# A nanobody against an Hpt domain-containing protein from Aliiroseovarius

Target sequence: MESTDHTALNDAIISIQAKYLRSLDQHLEHFSNLLTCIDTDQEAAHAIVKIKERAHRIYGLAGTIGLEQLGENAKQVEITAAKLDQATTKSRAQSEELASLVEGLLDYIKDLQHSYLGPSDLLP

Starting nanobody: QVQLVESGGGSVQAGGSLRLSCAASGSISSIRIVGWYRQAPGKQRELVAAIFRSGYIRYADFVKGRFTISRDNAKNTVYLQMNSLKPEDTAVYYCKASLPSDEGGGLFEHYWGQGTQVTVSS

In silico complex, binder last:
């Protein structure tokens, strides 16, 4: 009974995590669009705000469903984006830091999707 | 400053293949994002594919597995292998490099190549 109860609970948790990870395709698309379509300082400022907001949403849920490292990676993106959003001028080091953290988050999400989802759920 | 030179464009029949090259001055590994964009007559320029310094790759939805972006750091070159080409792929293809901004309020500084024509006949 105890073994069966743990198996059913684990299956439910894994199912919730898989559903959430599939929903992250939206965020992958939006983050990558924000980074690949910036041509002006105004577009960059808008992109930084959107990166902050989307990272906040990931942080707000990931930990509650047991994806702690995803939450921590998103938190670092949010914190860094918030600092840039408030900065009067942005240094090369600050721009590099945010871009690196966003790329790391994108790669980590793809790695989680590969680990948790079947091949039919992954993009080609 | 970064200079980009595209090559590999040309004319091909529908169903054919082309490989585009984007050679960069300096080390391509210092560039955060290299992207291929295209512009057909009367249309806005659109993303085709991008490769990030980390190796993360993004494709536009219309690619549908037909194109592959890749990078050769030793040659300072990013490639776009284009298979199963369709007449609607006819466009000028541009390479864009994005580097962290040195100054000001932007996130990136962007450098564009001059473009290479791809023509796909029915």
């Amino acid at each position: 009974m105890e073994s069966t109860d743990h198996t059913a609970l684990n299956d439910a948790i894994i199912s919730i995590q898989a559903k959430y990870l599939r929903s992250l395709d939206q965020h992958l698309e939006h983050f990558s669009n924000l980074l690949t379509c910036i041509d002006t300082d105004q577009e960059a400022a808008h992109a930084i705000v959107k990166i902050k907001e989307r990272a906040h949403r990931i942080y707000g849920l990931a930990g509650t469903i047991g994806l702690e490292q995803l939450g921590e990676n998103a938190k670092q993106v949010e914190i860094t984006a918030a600092k840039l959003d408030q900065a009067t001028t942005k240094s090369r080091a600050q721009s590099e830091e945010l871009a690196s953290l966003v790329e790391g988050l994108l790669d980590y999400i793809k790695d989680l999707q590969h680990s948790y989802l079947g091949p039919s759920d992954l993009l080609p | 400053q970064v200079q980009l030179v595209e090559s590999g464009g040309g004319s091909v029949q529908a169903g054919g293949s082309l490989r585009l090259s984007c050679a960069a001055s300096g080390s391509i590994s210092s560039i955060r994002i290299v992207g291929w964009y295209r512009q057909a007559p009367g249309k806005q320029r659109e993303l085709v594919a991008a490769i990030f310094r980390s190796g993360y790759i993004r494709y536009a939805d219309f690619v549908k597995g037909r194109f592959t972006i890749s990078r050769d750091n030793a040659k300072n070159t990013v490639y776009l292998q284009m298979n199963s080409l369709k007449p609607e792929d006819t466009a000028v293809y541009y390479c864009k490099a994005s580097l962290p901004s040195d100054e000001g309020g932007g996130l990136f500084e962007h450098y564009w190549g001059q473009g290479t024509q791809v023509t796909v006949s029915s």

The site was mostly helical, with nonpolar target residues L35, A99 and L106 among the acidic E29, E96, E103 and D107. Loops bearing target I38, D39 and K90 completed it. Numbering runs sequentially along each chain, not by an antibody scheme.

All structures and binding effects here are model predictions, and experiments might show otherwise. Each candidate was made from, and compared with, the best design so far, called the parent. Replacements always refer to the binder.

## CDR2 and its neighbors

The first candidate, Y56H and R58L in CDR2 with S101P in CDR3, was predicted to bind far worse. Binder Y56 had rested against target L106 and K110, while R58 hydrogen-bonded to target S32 and N33, which a leucine side chain cannot do. S101 had only grazed the target. No reliable pose emerged, so the new contacts were unknown.

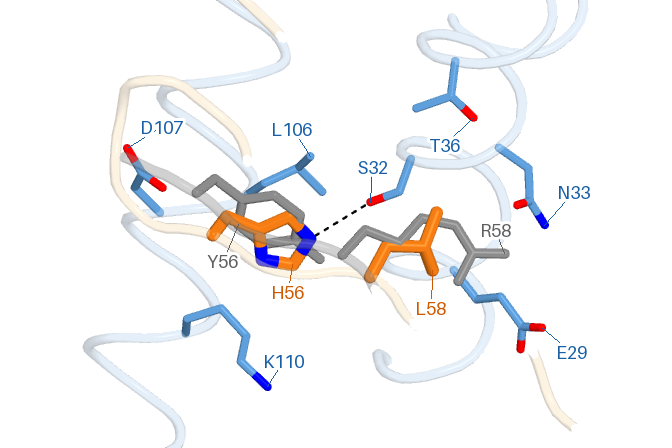
Y56H and R58L near target S32, N33, L106 and K110, with old side chains gray, new ones orange and target residues blue. Dashes in these pictures mark polar contacts in a single prediction; only those that persist from model to model count as bonds in the text.

Combining S54Y, P100K, G105E and H110N was computed to be very unfavorable, with no dependable pose. Binder S54 had hydrogen-bonded to target E103 and D107, P100 had lain against target E96, and H110 against target I38 and D39. Disturbing any of these could have mattered.

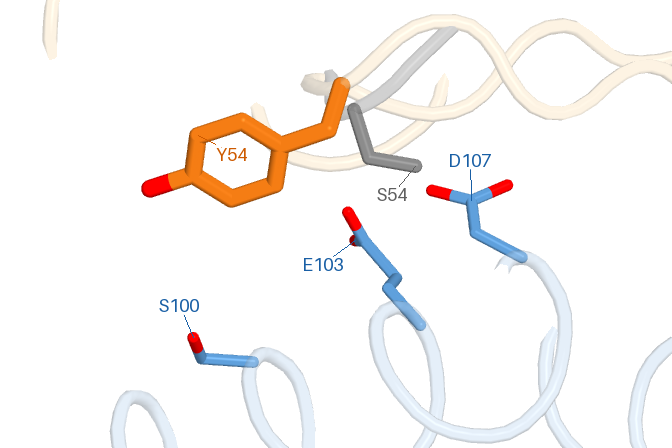
S54Y, laid onto the parent's pose, near target S100, E103 and D107.

Y56N alone was expected to hurt greatly, and it left the pose uncertain. A small polar amide probably could not replace a ring covering target L106 and the hydrocarbon stem of K110.

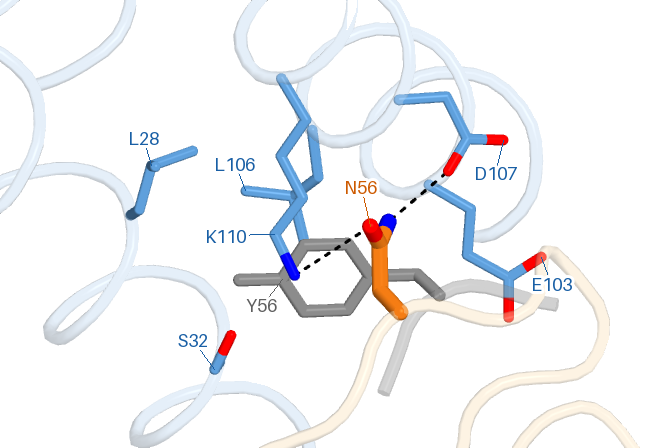
Y56N near target E103, L106, D107 and K110.

S54D, G104F and G106S were together predicted to diminish binding sharply, again without a trustworthy pose. Aspartate would put a negative charge beside target E103 and D107. The CDR3 replacements may also have restricted the loop, where binder G106 had made a backbone hydrogen bond to target D41.

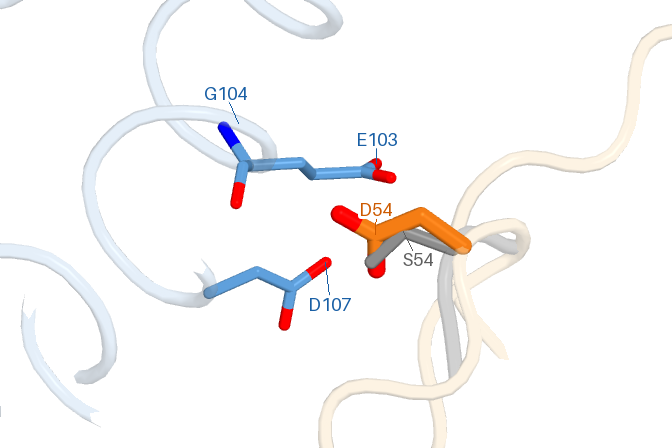
S54D, laid onto the parent's pose, near target E103 and D107.

A candidate with F52G, K96L and D102L was predicted to bind much worse and found no clear pose. It removed the ring that lay on target S32, L35, T36 and E103. It also removed the charges behind salt bridges from binder K96 to target D39 and binder D102 to target R92.

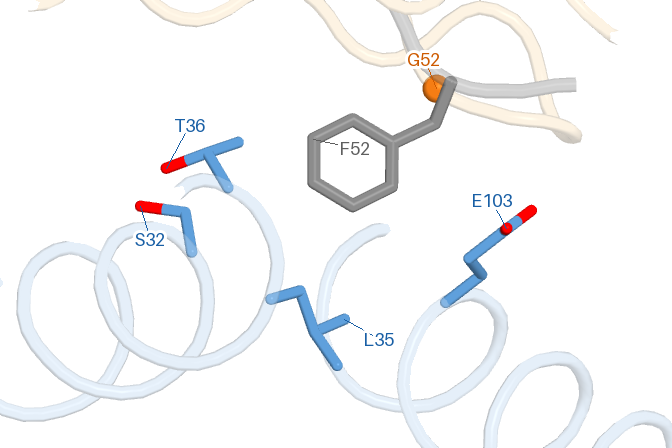
F52G, laid onto the parent's pose, near target S32, L35, T36 and E103.

## Around target S32 and E103

R58K by itself was computed to be favorable. Lysine kept the hydrogen bonds to target S32 and N33, packed against both, and added a salt bridge to target E29. That pairing plausibly outweighed the contacts lost between binder R32 and target A99, and between binder I33 and target T36. This candidate became the parent.

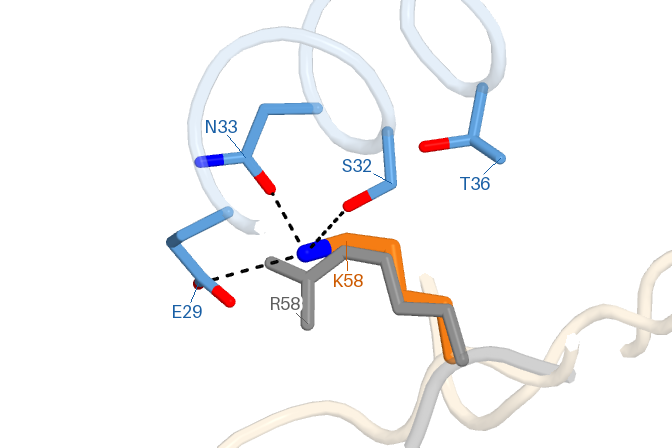
R58K near target E29, S32 and N33.

F52K, R53K, S54Y and E103W were expected to hurt badly, and the nanobody docked differently. Binder K52 now paired with target D107, K53 paired with target D39 rather than E96, and Y54 lay across target L35 and A99. Binder W103 found no lasting partner. The new salt bridges apparently did not make up for the original fit.

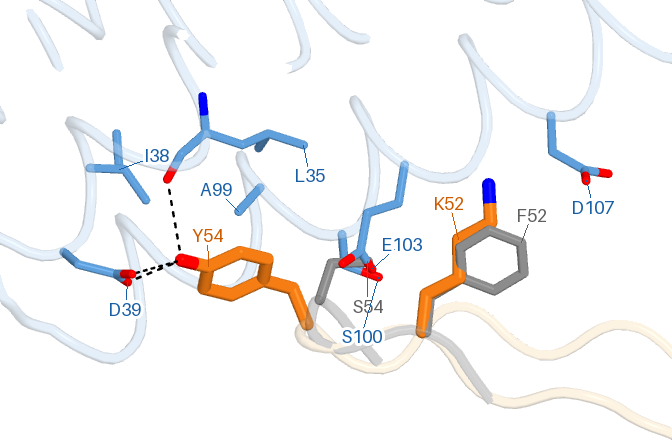
S54Y and F52K near target L35, D39, E103 and D107, with the old binder laid onto the new pose.

The combination R32D, F52H, R53L and F108L was predicted to diminish binding severely, leaving no credible pose. Binder R32 had formed salt bridges with target E96 and E103, which aspartate would likely repel. R53 gave up its charge too, and the phenylalanines that had covered target L35 were both replaced.

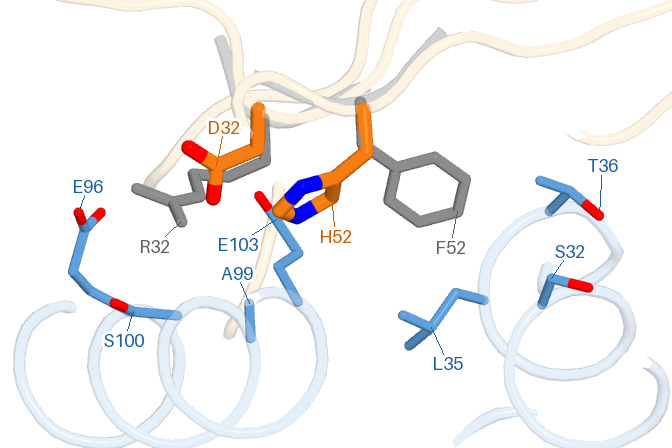
F52H and R32D, laid onto the parent's pose, near target L35, T36, E96 and E103.

With R53H, S101T and D102E, predicted binding stayed about the same. Binder position 53 lost its salt bridge to target E96, and T101 remained peripheral. Binder E102 formed a salt bridge and a backbone hydrogen bond with target R92, which this parent's aspartate only brushed. Gain and loss may have cancelled, and the parent stayed.

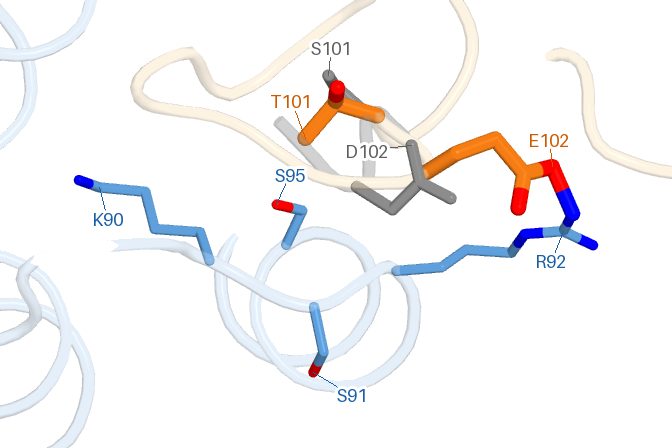
D102E and S101T near target K90, S91, R92 and S95.

R53S, S54K, S101A and E103D were jointly predicted to boost binding. Binder S53 traded the salt bridge with target E96 for hydrogen bonds to target E103. Binder K54 gave up the bond to target D107, but packed on and hydrogen-bonded to target S100 and E103.

In CDR3, binder D103 bonded to the backbone of target R92, while A101 made little contact. Elsewhere, binder S30 reached target R92 and F108 reached target I38. A closer polar fit may explain the gain, though no replacement could be credited alone. All four were carried forward.

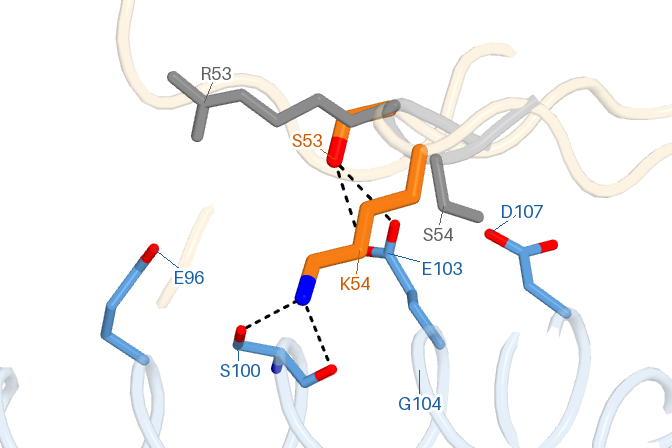
S54K and R53S near target E96, S100, E103 and D107.

## The CDR1 and CDR3 contacts

F52N, K96L and L107W were computed to be strongly unfavorable, and no convincing pose remained. The ring at binder position 52 was gone, as was the charge that paired with target D39. Tryptophan may also have been too bulky where binder L107 had met target S95.

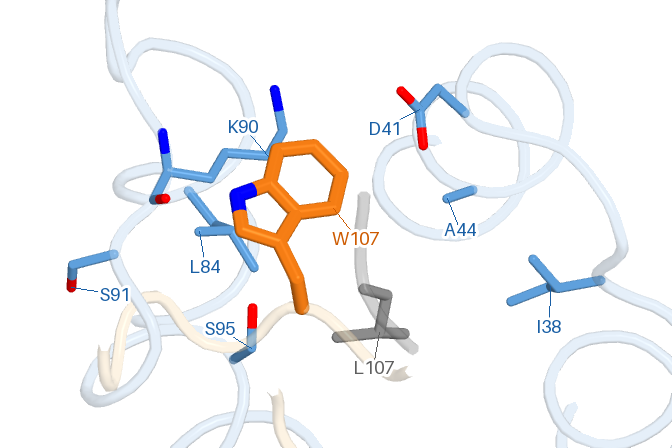
L107W, laid onto the parent's pose, near target I38, A44 and S95.

The candidate carrying I28V, R32L and E109D was predicted to bind better. In CDR1, L32 still packed on target E96 but could not keep the arginine's salt bridges. Binder positions 28 and 109 made no steady contact before or after.

Meanwhile, the backbones of binder G55 and Y56 gained hydrogen bonds to target E103, although binder K96 lost its salt bridge to target D39. Removing the arginine perhaps freed that glutamate for CDR2, but the contacts did not settle the cause. This became the new parent.

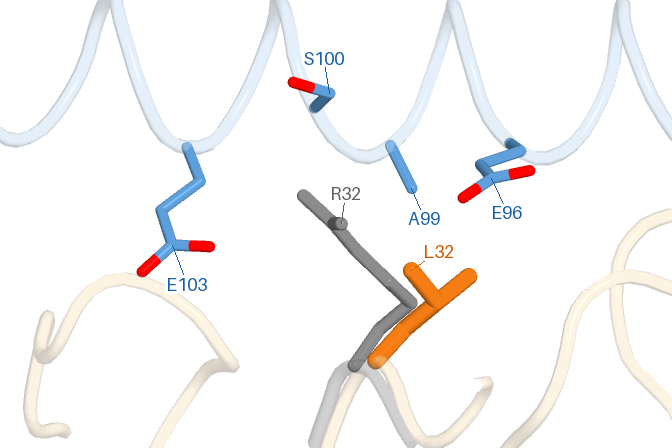
R32L near target E96, A99, S100 and E103.

L32W, F52H and L107V were predicted to bind far worse, with the pose unresolved. They put a bulky ring by target E96, a more polar ring over target L35, and a shorter side chain by target S95. Their separate effects were unknown.

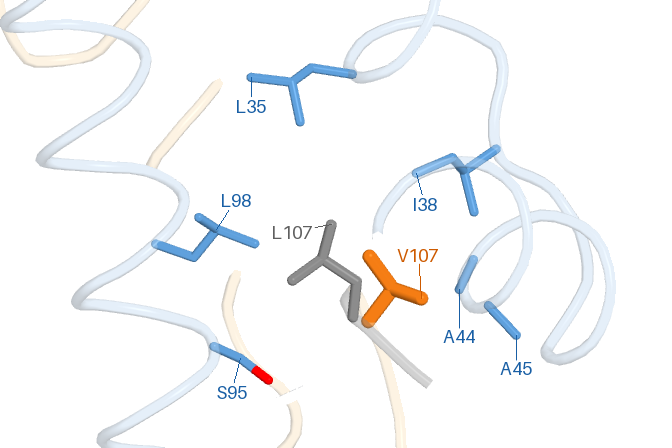
L107V, laid onto the parent's pose, near target L35, S95 and L98.

Y56L, D102S, G106L and F108Y were expected to hurt. Binder L56 still touched target L106 and K110 but lost E103 and D107. Binder S102 lost the salt bridge to target R92, and Y108 no longer packed on target A99. Binder L106 exchanged a backbone bond to target D41 for packing on target A45, I48, L84 and K90. That new nonpolar contact seemingly did not offset the losses.

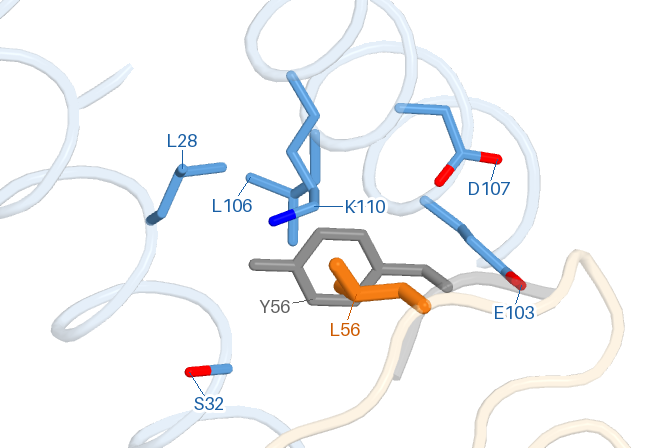
Y56L near target E103, L106, D107 and K110.

For S30D, L99W, G105L and F108Q, the computed effect was highly unfavorable and the pose undetermined. Binder S30 had hydrogen-bonded to target R92, while L99 and G105 had made little or no contact. Glutamine was probably a poor substitute for binder F108 against the nonpolar target L35, I38 and A99.

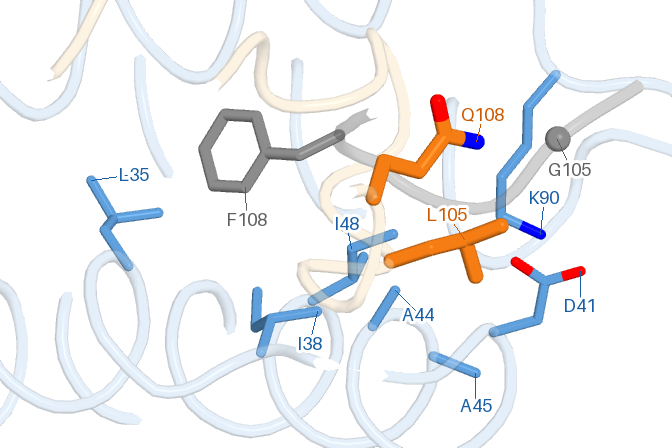
G105L and F108Q, laid onto the parent's pose, near target L35, I38, D41 and K90.

## The whole interface

The best design overall carried I28V, R32L, R53S, S54K, R58K, S101A, E103D and E109D. It was predicted to bind far better than the starting nanobody, with a confidently modelled interface.

Final nanobody: QVQLVESGGGSVQAGGSLRLSCAASGSVSSILIVGWYRQAPGKQRELVAAIFSKGYIKYADFVKGRFTISRDNAKNTVYLQMNSLKPEDTAVYYCKASLPADDGGGLFDHYWGQGTQVTVSS

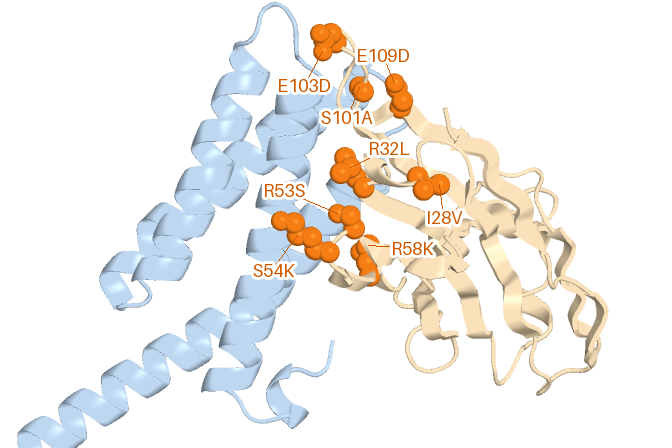
The final complex, with the target pale blue, the binder pale orange and side chains that differ from the start as orange spheres.

The predictions favored aromatic side chains at the core: binder F52 on target L35 and T36, Y56 on target L106 and K110, and F108 on target L35, I38 and A99. Every candidate that replaced one of them fell behind, though only position 56 was tested alone.

Around that core, they favored lysine at binder position 58, facing target E29, S32 and N33. They also favored hydrogen bonds from binder positions 53 to 56, largely through the backbone, to target E103. Serine at 53 and lysine at 54 suited this arrangement, and leucine could serve at 32. Acidic residues at binder positions 102 and 103 sat well beside target R92, as did glycine at 106 beside target D41.

The predictions argued against small or more polar substitutes for the core rings and, less certainly, against acidic side chains facing target E96, E103 and D107. They did not reward every salt bridge, since the best design gave up several while keeping its aromatic packing and gaining hydrogen bonds to target E103.